Tuning a nanobody against an archaeal HxlR-type protein

The nanobody covers a surface of helices, strands and loop residues on an archaeal HTH hxlR-type domain-containing protein. Acidic and basic side chains lie there alongside a few aromatic and nonpolar ones.

Target: MAFNQQDGNEEICPVVSAIESVGTEARLLVLHYLFDGEKGFNELLRATKLSSKTLSLTLKFLESKSIVEREVVSTRPFKVMYRLTEKGYDLKPVFDELGRWGRKWGDSLL

Starting nanobody and first baseline: DVQLVESGGGLVQPGGSLRLSCAASESYIKGKAMAWYRQGPGEQRELVAVILSKGNTYYADSVKGRFTISRDNAKNMVYLLMSNLRPEDTAVYYCNRLDRRPWGQGTQVTVSS

Structure prediction before any mutation:
């Protein structure tokens, strides 16, 4: 279509682009649990309840988009920490608004 | 080559105010998100406030409305203005880039009557 998708005119909507980048349950859960500080892999596994494979793939994707940063903080024992970049933290207002909406409508969404 | 230096801590009564300062080299702070953290006795370090390179700010729920993070890029400074201080704000306060190591020595804030 040469024009657009409905209201989008001739270019892709920035909201759609954001959804394509962070719009999976796994990605949103990882981001949510990183806003209060860096976490190790097992911490994220417990918090998100994702499978080890899904969490690993999710972190690799977020890293590839410069949303999450990985640092080896020890090699004996081996320990890795994950944290949000500035780009990642810039999503905080979006999560705050999701929380407000979820509190308002949460019972009717179950 | 330059260390982060936190300063401005002290003893203050409940309800009082303090302004913390963080000095760093231009190469460390320019274009980077900066944050204040705190660690109370026997507690884990917690994130208090974040300021992005473009000036957007975020706060822990426990300090919203009472603390203000700011930066002066010309002076390579980051500040934390703390108002309406409470005993639970007693901690060593640290400034750094988001969760980066190593940490500075911090500055002690004690809120007590």
């Amino acid at each position: 279509m040469a024009f657009n998708q409905q209201d989008g005119n001739e270019e892709i909507c920035p909201v759609v682009s954001a959804i394509e980048s962070v719009g999976t349950e796994a990605r949103l859960l990882v981001l949510h649990y990183l806003f209060d500080g860096e976490k190790g892999f097992n911490e994220l596994l417990r918090a998100t309840k994702l499978s080890s494979k899904t969490l690993s793939l999710t972190l690799k994707f977020l890293e590839s988009k410069s949303i999450v940063e990985r640092e080896v903080v020890s090699t004996r024992p081996f320990k890795v920490m994950y944290r949000l970049t500035e780009k990642g933290y810039d999503l905080k207002p979006v999560f705050d608004e999701l929380g407000r909406w979820g509190r308002k409508w949460g019972d009717s969404l179950l | 080559d330059v260390q982060l230096v936190e300063s401005g801590g002290g003893l203050v009564q409940p309800g009082g105010s303090l302004r913390l300062s963080c000095a760093a080299s231009e190469s460390y702070i320019k274009g980077k998100a900066m944050a204040w953290y705190r660690q109370g006795p026997g507690e884990q370090r917690e994130l208090v406030a974040v300021i992005l390179s473009k000036g957007n700010t975020y706060y822990a729920d426990s300090v919203k409305g009472r603390f203000t993070i700011s930066r002066d890029n010309a002076k390579n400074m980051v500040y934390l203005l703390m108002s309406n201080l409470r005993p639970e704000d007693t901690a060593v306060y640290y400034c750094n880039r988001l969760d980066r190591r190593p940490w500075g020595q911090g500055t002690q804030v004690t809120v007590s009557s």

Numbering is sequential along each chain, not by an antibody scheme, and every change is to the binder. All structures and outcomes are computed predictions, unconfirmed by experiment.

1. Problem: What follows from L to G at position 98 and D to G at position 99, both in CDR3? Solution: The variant ranks higher and becomes the baseline. Position 98 gives up most of its packing against target Y89. Binder D99 sat near the similarly charged target E38, whereas G99 hydrogen-bonds to it backbone to backbone. Framework Y37 also gains contacts with target D36 and Y89. Less repulsion and a closer fit may both help, but the changes are not tested separately.

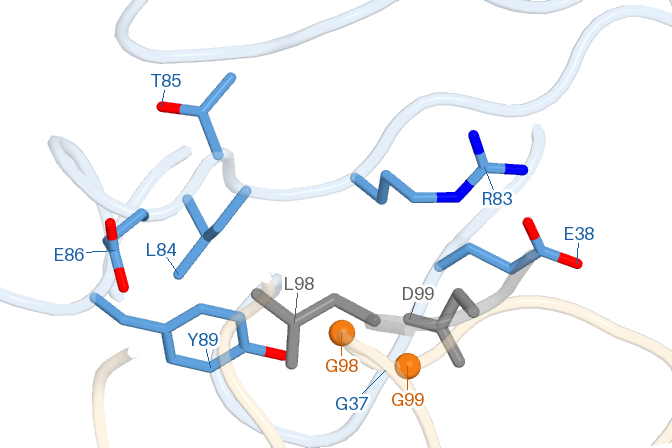
Glycines at 98 and 99 near target E38, R83 and Y89, with old side chains gray, new ones orange and target residues blue. Throughout, dashed lines are the polar contacts of just the one model drawn; only those that persist from model to model count as bonds in the text.

2. Problem: What does Y to V at position 58, in CDR2, do? Solution: This variant is predicted to bind more tightly and is carried forward. Valine loses tyrosine's hydrogen bond to target D90 but still rests against target K92 and P93. Binder L47 now meets target Y89, and binder D61 trades a salt bridge with target R103 for contacts with target D96. The smaller residue may let its neighbours settle against the helix.

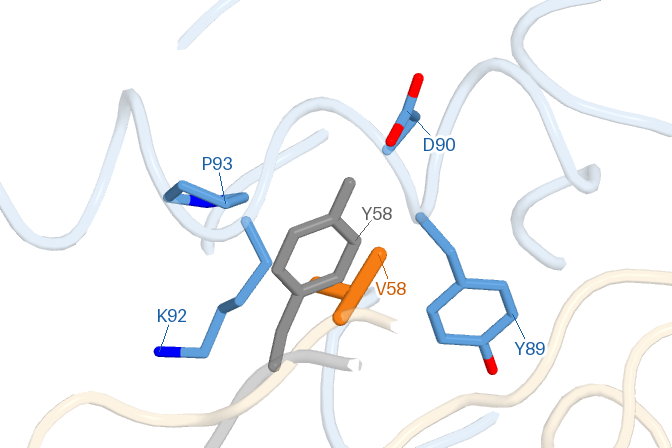
Y to V at position 58, with target Y89, D90, K92 and P93.

3. Problem: How does CDR3 take G to P at position 98 with R to K at position 100? Solution: The variant ranks far lower and is dropped. It has no reliable placement on the target. In the baseline, G98 bonds through its backbone to target Y89, and binder R100 lies against target R83. Proline restricts the backbone and lacks an amide hydrogen, making it a suspect, though the lysine may contribute.

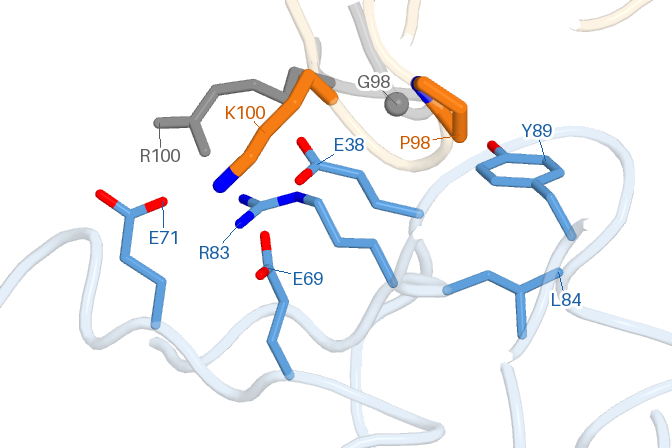
Proline at 98 and lysine at 100, overlaid on the baseline's pose near target E69, R83 and Y89.

4. Problem: What about L to W at position 52, in CDR2? Solution: Predicted binding is much weaker, so the baseline stays. Leucine lies against target E86, while the tryptophan variant finds no dependable binding position. The broad, rigid ring may not fit here.

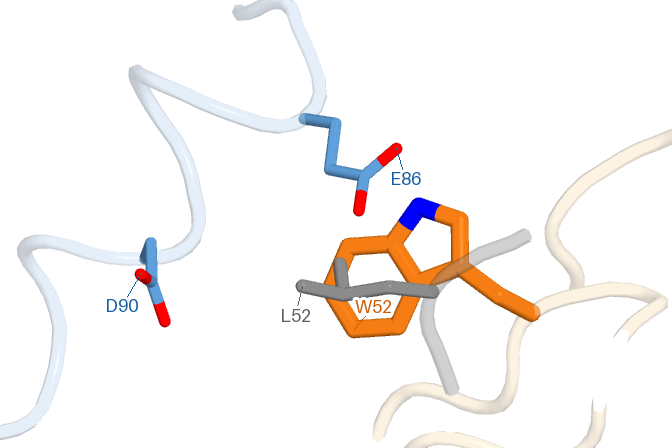
L to W at position 52, with target E86 and D90.

5. Problem: What about L to K at position 52? Solution: The variant ranks far higher and becomes the baseline. Lysine keeps the contact with target E86 and adds a salt bridge to target D90. Binder V58 also reaches target Y89, and binder R100 reaches target E38. A slender, positively charged chain seems to suit this acidic patch better than leucine or tryptophan.

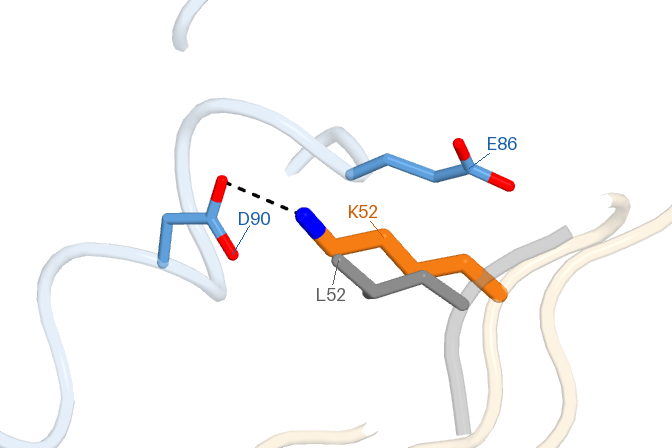
L to K at position 52, with target E86 and D90.

6. Problem: How do V to I at position 58 and, in CDR3, R to Y at position 101 fare? Solution: Together they rank lower, and neither is kept. Isoleucine adds contact with target D90. Tyrosine stays against target E38 and M81 but loses arginine's salt bridge to target E43 and its hydrogen bond to the E38 backbone. Those losses are a plausible cause, though neither change is isolated.

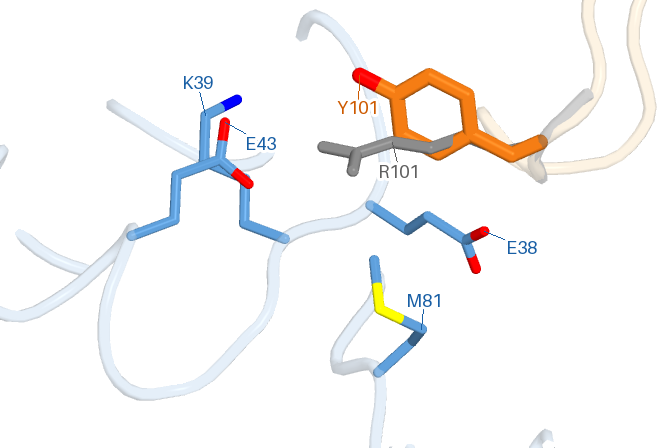
R to Y at position 101, with target E38, K39, E43 and M81.

7. Problem: What comes of A to N at position 33, in CDR1? Solution: The variant is predicted to bind more weakly and is set aside. Alanine nestles against target E86, whereas asparagine only grazes target T85 and E86. Binder S53 also loses its backbone hydrogen bond to E86, suggesting that the larger residue disturbs the local fit.

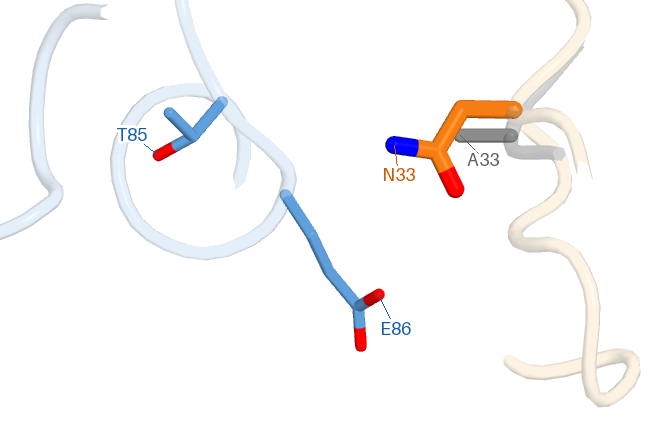
A to N at position 33, with target T85 and E86.

8. Problem: What does G to V at position 98 do? Solution: It ranks far lower, and glycine stays. Valine presses against target Y89, and the backbone bond to that tyrosine shifts from binder position 98 to 99. Binder S53 loses its hydrogen bonds to target E86, and binder V58 parts from Y89. Added bulk here apparently displaces CDR2.

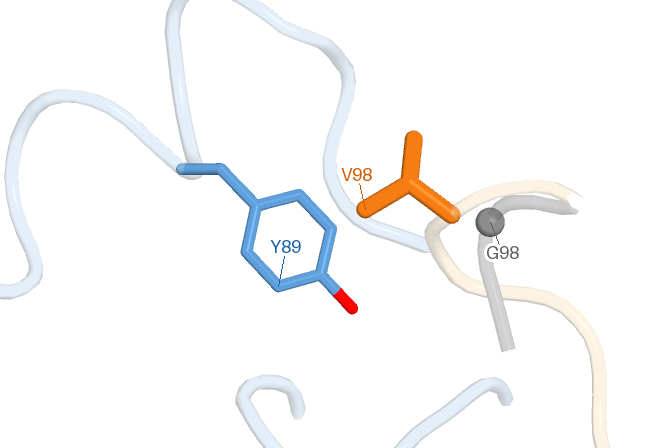
G to V at position 98, with target Y89.

9. Problem: How does Y to F at position 59, in CDR2, fare? Solution: The ranking is essentially unchanged, and the baseline stands. Either ring only brushes the target around K92 and D96, so the hydroxyl probably contributes little.

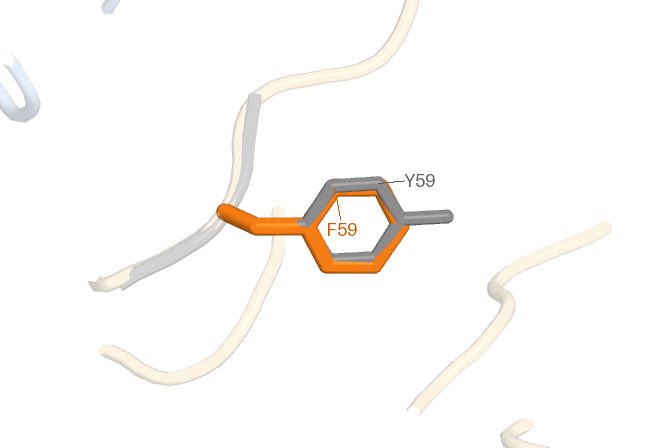
Y to F at position 59, with no target residue close enough to draw.

10. Problem: What follows from R to Y at position 100? Solution: Predicted binding weakens, so arginine remains. Tyrosine hydrogen-bonds to target E69 and R83, but gives up the salt bridge with E69 and the contact with target E38. The charge pair seems worth more, even though it puts arginine near the positive R83.

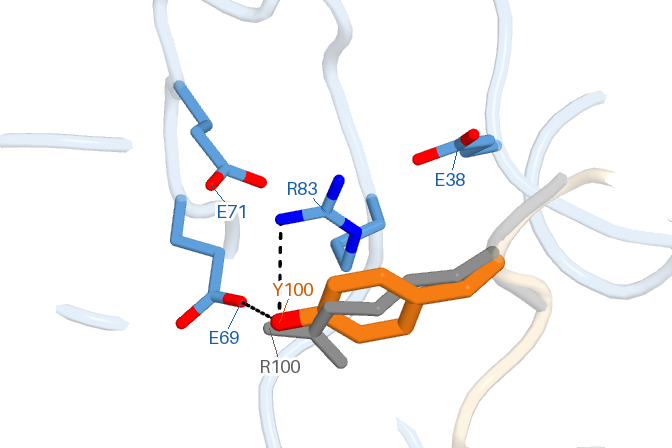
R to Y at position 100, with target E38, E69, E71 and R83.

11. Problem: What comes of S to K at position 53, in CDR2? Solution: The variant ranks about level and is not adopted. The backbone hydrogen bond to target E86 survives, while serine's side-chain bond goes. The backbone may matter more here, or a positive charge near E86 may offset the loss.

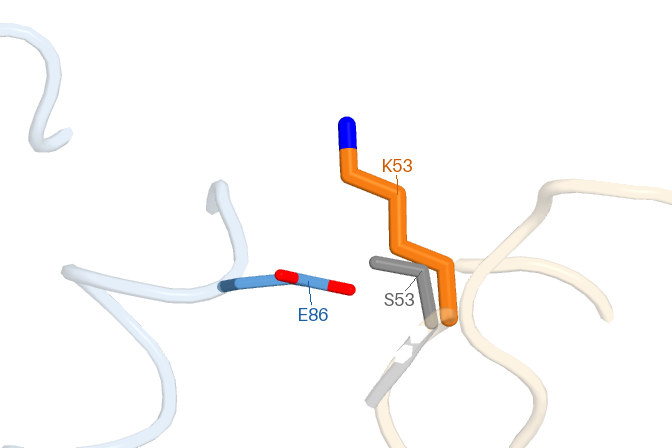
S to K at position 53, with target E86.

12. Problem: How does CDR2 take V to I at position 50 with Y to G at position 59? Solution: The pair ranks lower and is dropped. Isoleucine meets target Y89 as valine does, while position 59 loses its faint contact. Binder R45 loses its bond to the target D36 backbone, and binder V58 leaves Y89. Extra bulk at 50 or a looser backbone at 59 could be responsible.

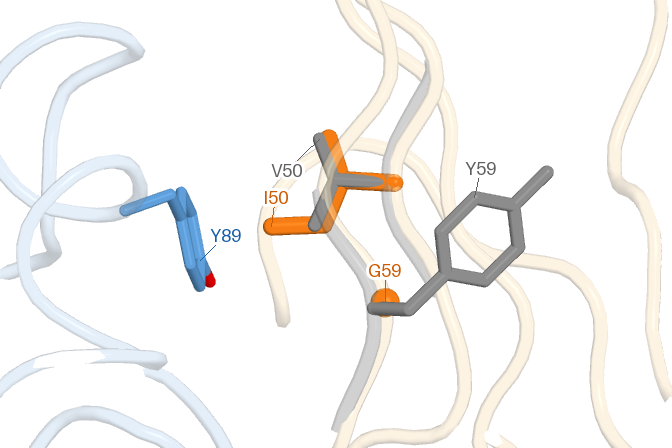
Isoleucine at 50 and glycine at 59, with target Y89.

13. Problem: What does G to H at position 99 do? Solution: The variant is predicted to bind far more weakly and is discarded. No trustworthy complex emerges. Glycine pairs its backbone with that of target E38, and a ring may obstruct so close an approach.

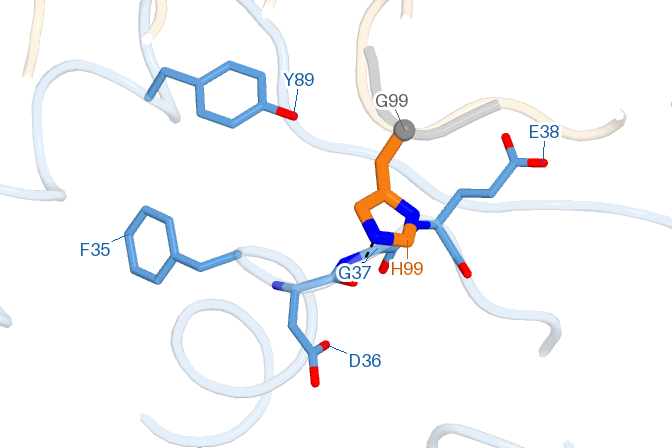
G to H at position 99, with target F35 to E38 and Y89.

14. Problem: What about V to Y at position 58 with R to N at position 101? Solution: This variant ranks far lower, leaving the baseline in place. Tyrosine hydrogen-bonds to target K92 and D96 but leaves target Y89. Asparagine holds target E38 but loses target E43 and M81. Binder V50 also parts from Y89, and binder S53 loses its bonds to target E86. Either change could drive this wider disruption.

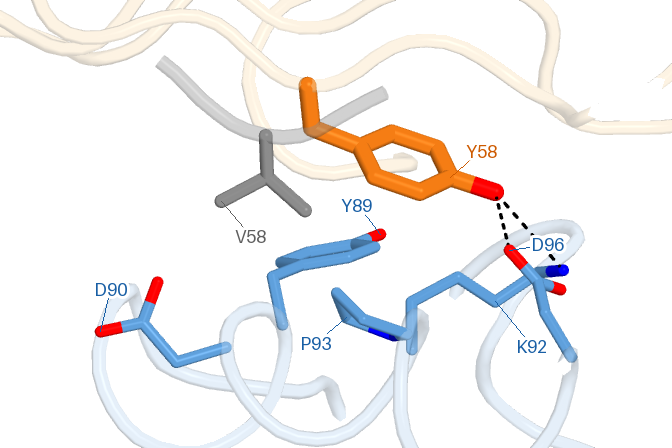
V to Y at position 58, with target Y89, K92, P93 and D96.

15. Problem: And V to Y at position 58 with G to S at position 99? Solution: Predicted binding is far weaker, and neither change is kept. Without a credible placement, the fate of valine's helix contacts and glycine's bond to target E38 is unknown. Tyrosine ranks below valine in variant 2, but serine's share cannot be separated.

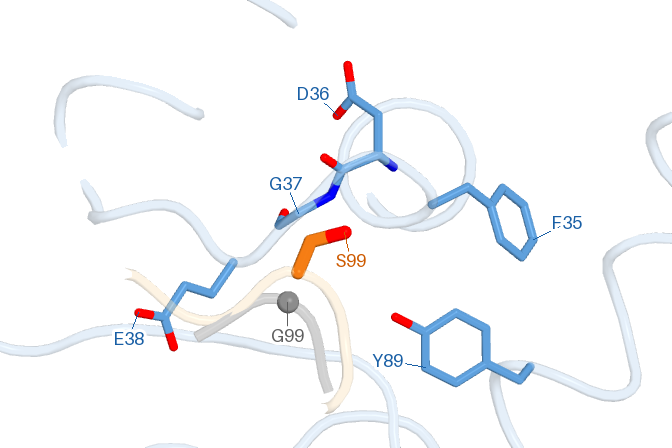
G to S at position 99, with target F35 to E38 and Y89.

16. Problem: What follows from G to S at position 99 with R to E at position 100? Solution: The variant ranks far lower and is dropped. Its position on the target is uncertain. Glutamate would put a negative charge where arginine pairs with target E69, and serine might crowd target E38, but both explanations are inferences.

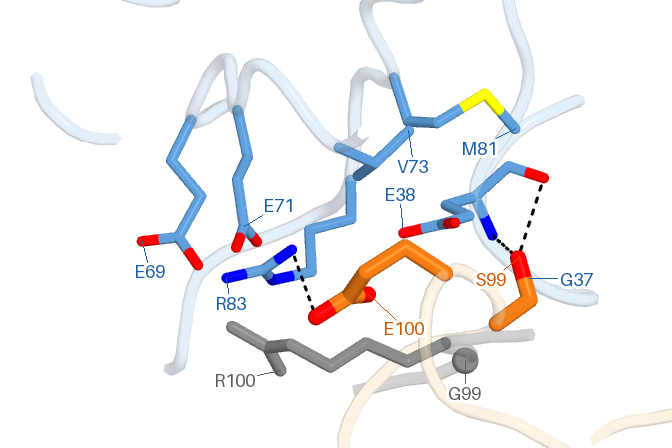
Serine at 99 and glutamate at 100, with target E38, E69, E71 and R83.

The best design overall is variant 5, carrying K52, V58, G98 and G99. It is predicted to bind far more tightly than the start, with a confidently modelled interface.

Final nanobody: DVQLVESGGGLVQPGGSLRLSCAASESYIKGKAMAWYRQGPGEQRELVAVIKSKGNTVYADSVKGRFTISRDNAKNMVYLLMSNLRPEDTAVYYCNRGGRRPWGQGTQVTVSS

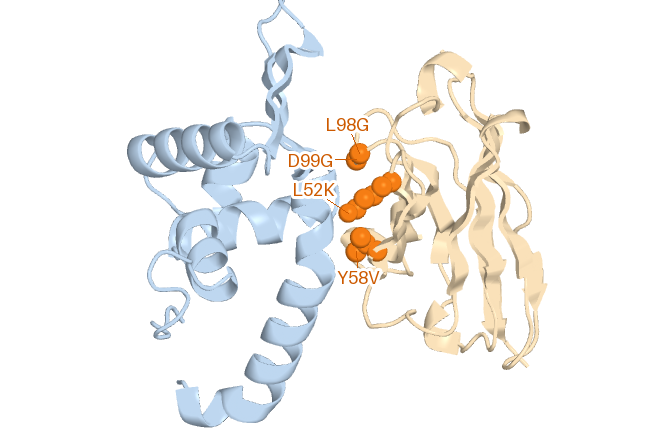
The final complex, with the target pale blue, the binder pale orange and side chains that differ from the start as orange spheres.

The predictions favor positive side chains that reach the target's acids: binder K52 to target D90, binder R100 to target E69, and binder R101 to target E43, although position 101 is never changed alone. Around target Y89, K92 and P93, they favor modest nonpolar side chains, supplied by binder L47, V50 and V58. Small binder A33 and the backbone of binder S53 hold target E86, while glycines at 98 and 99 bring the CDR3 backbone to target Y89 and E38.

They disfavor large rings at 52, 58 and 99, added bulk at 33 and 98, and loss of the positive charge at 100. A new local contact appears to be a poor trade when it unseats the rest of the interface.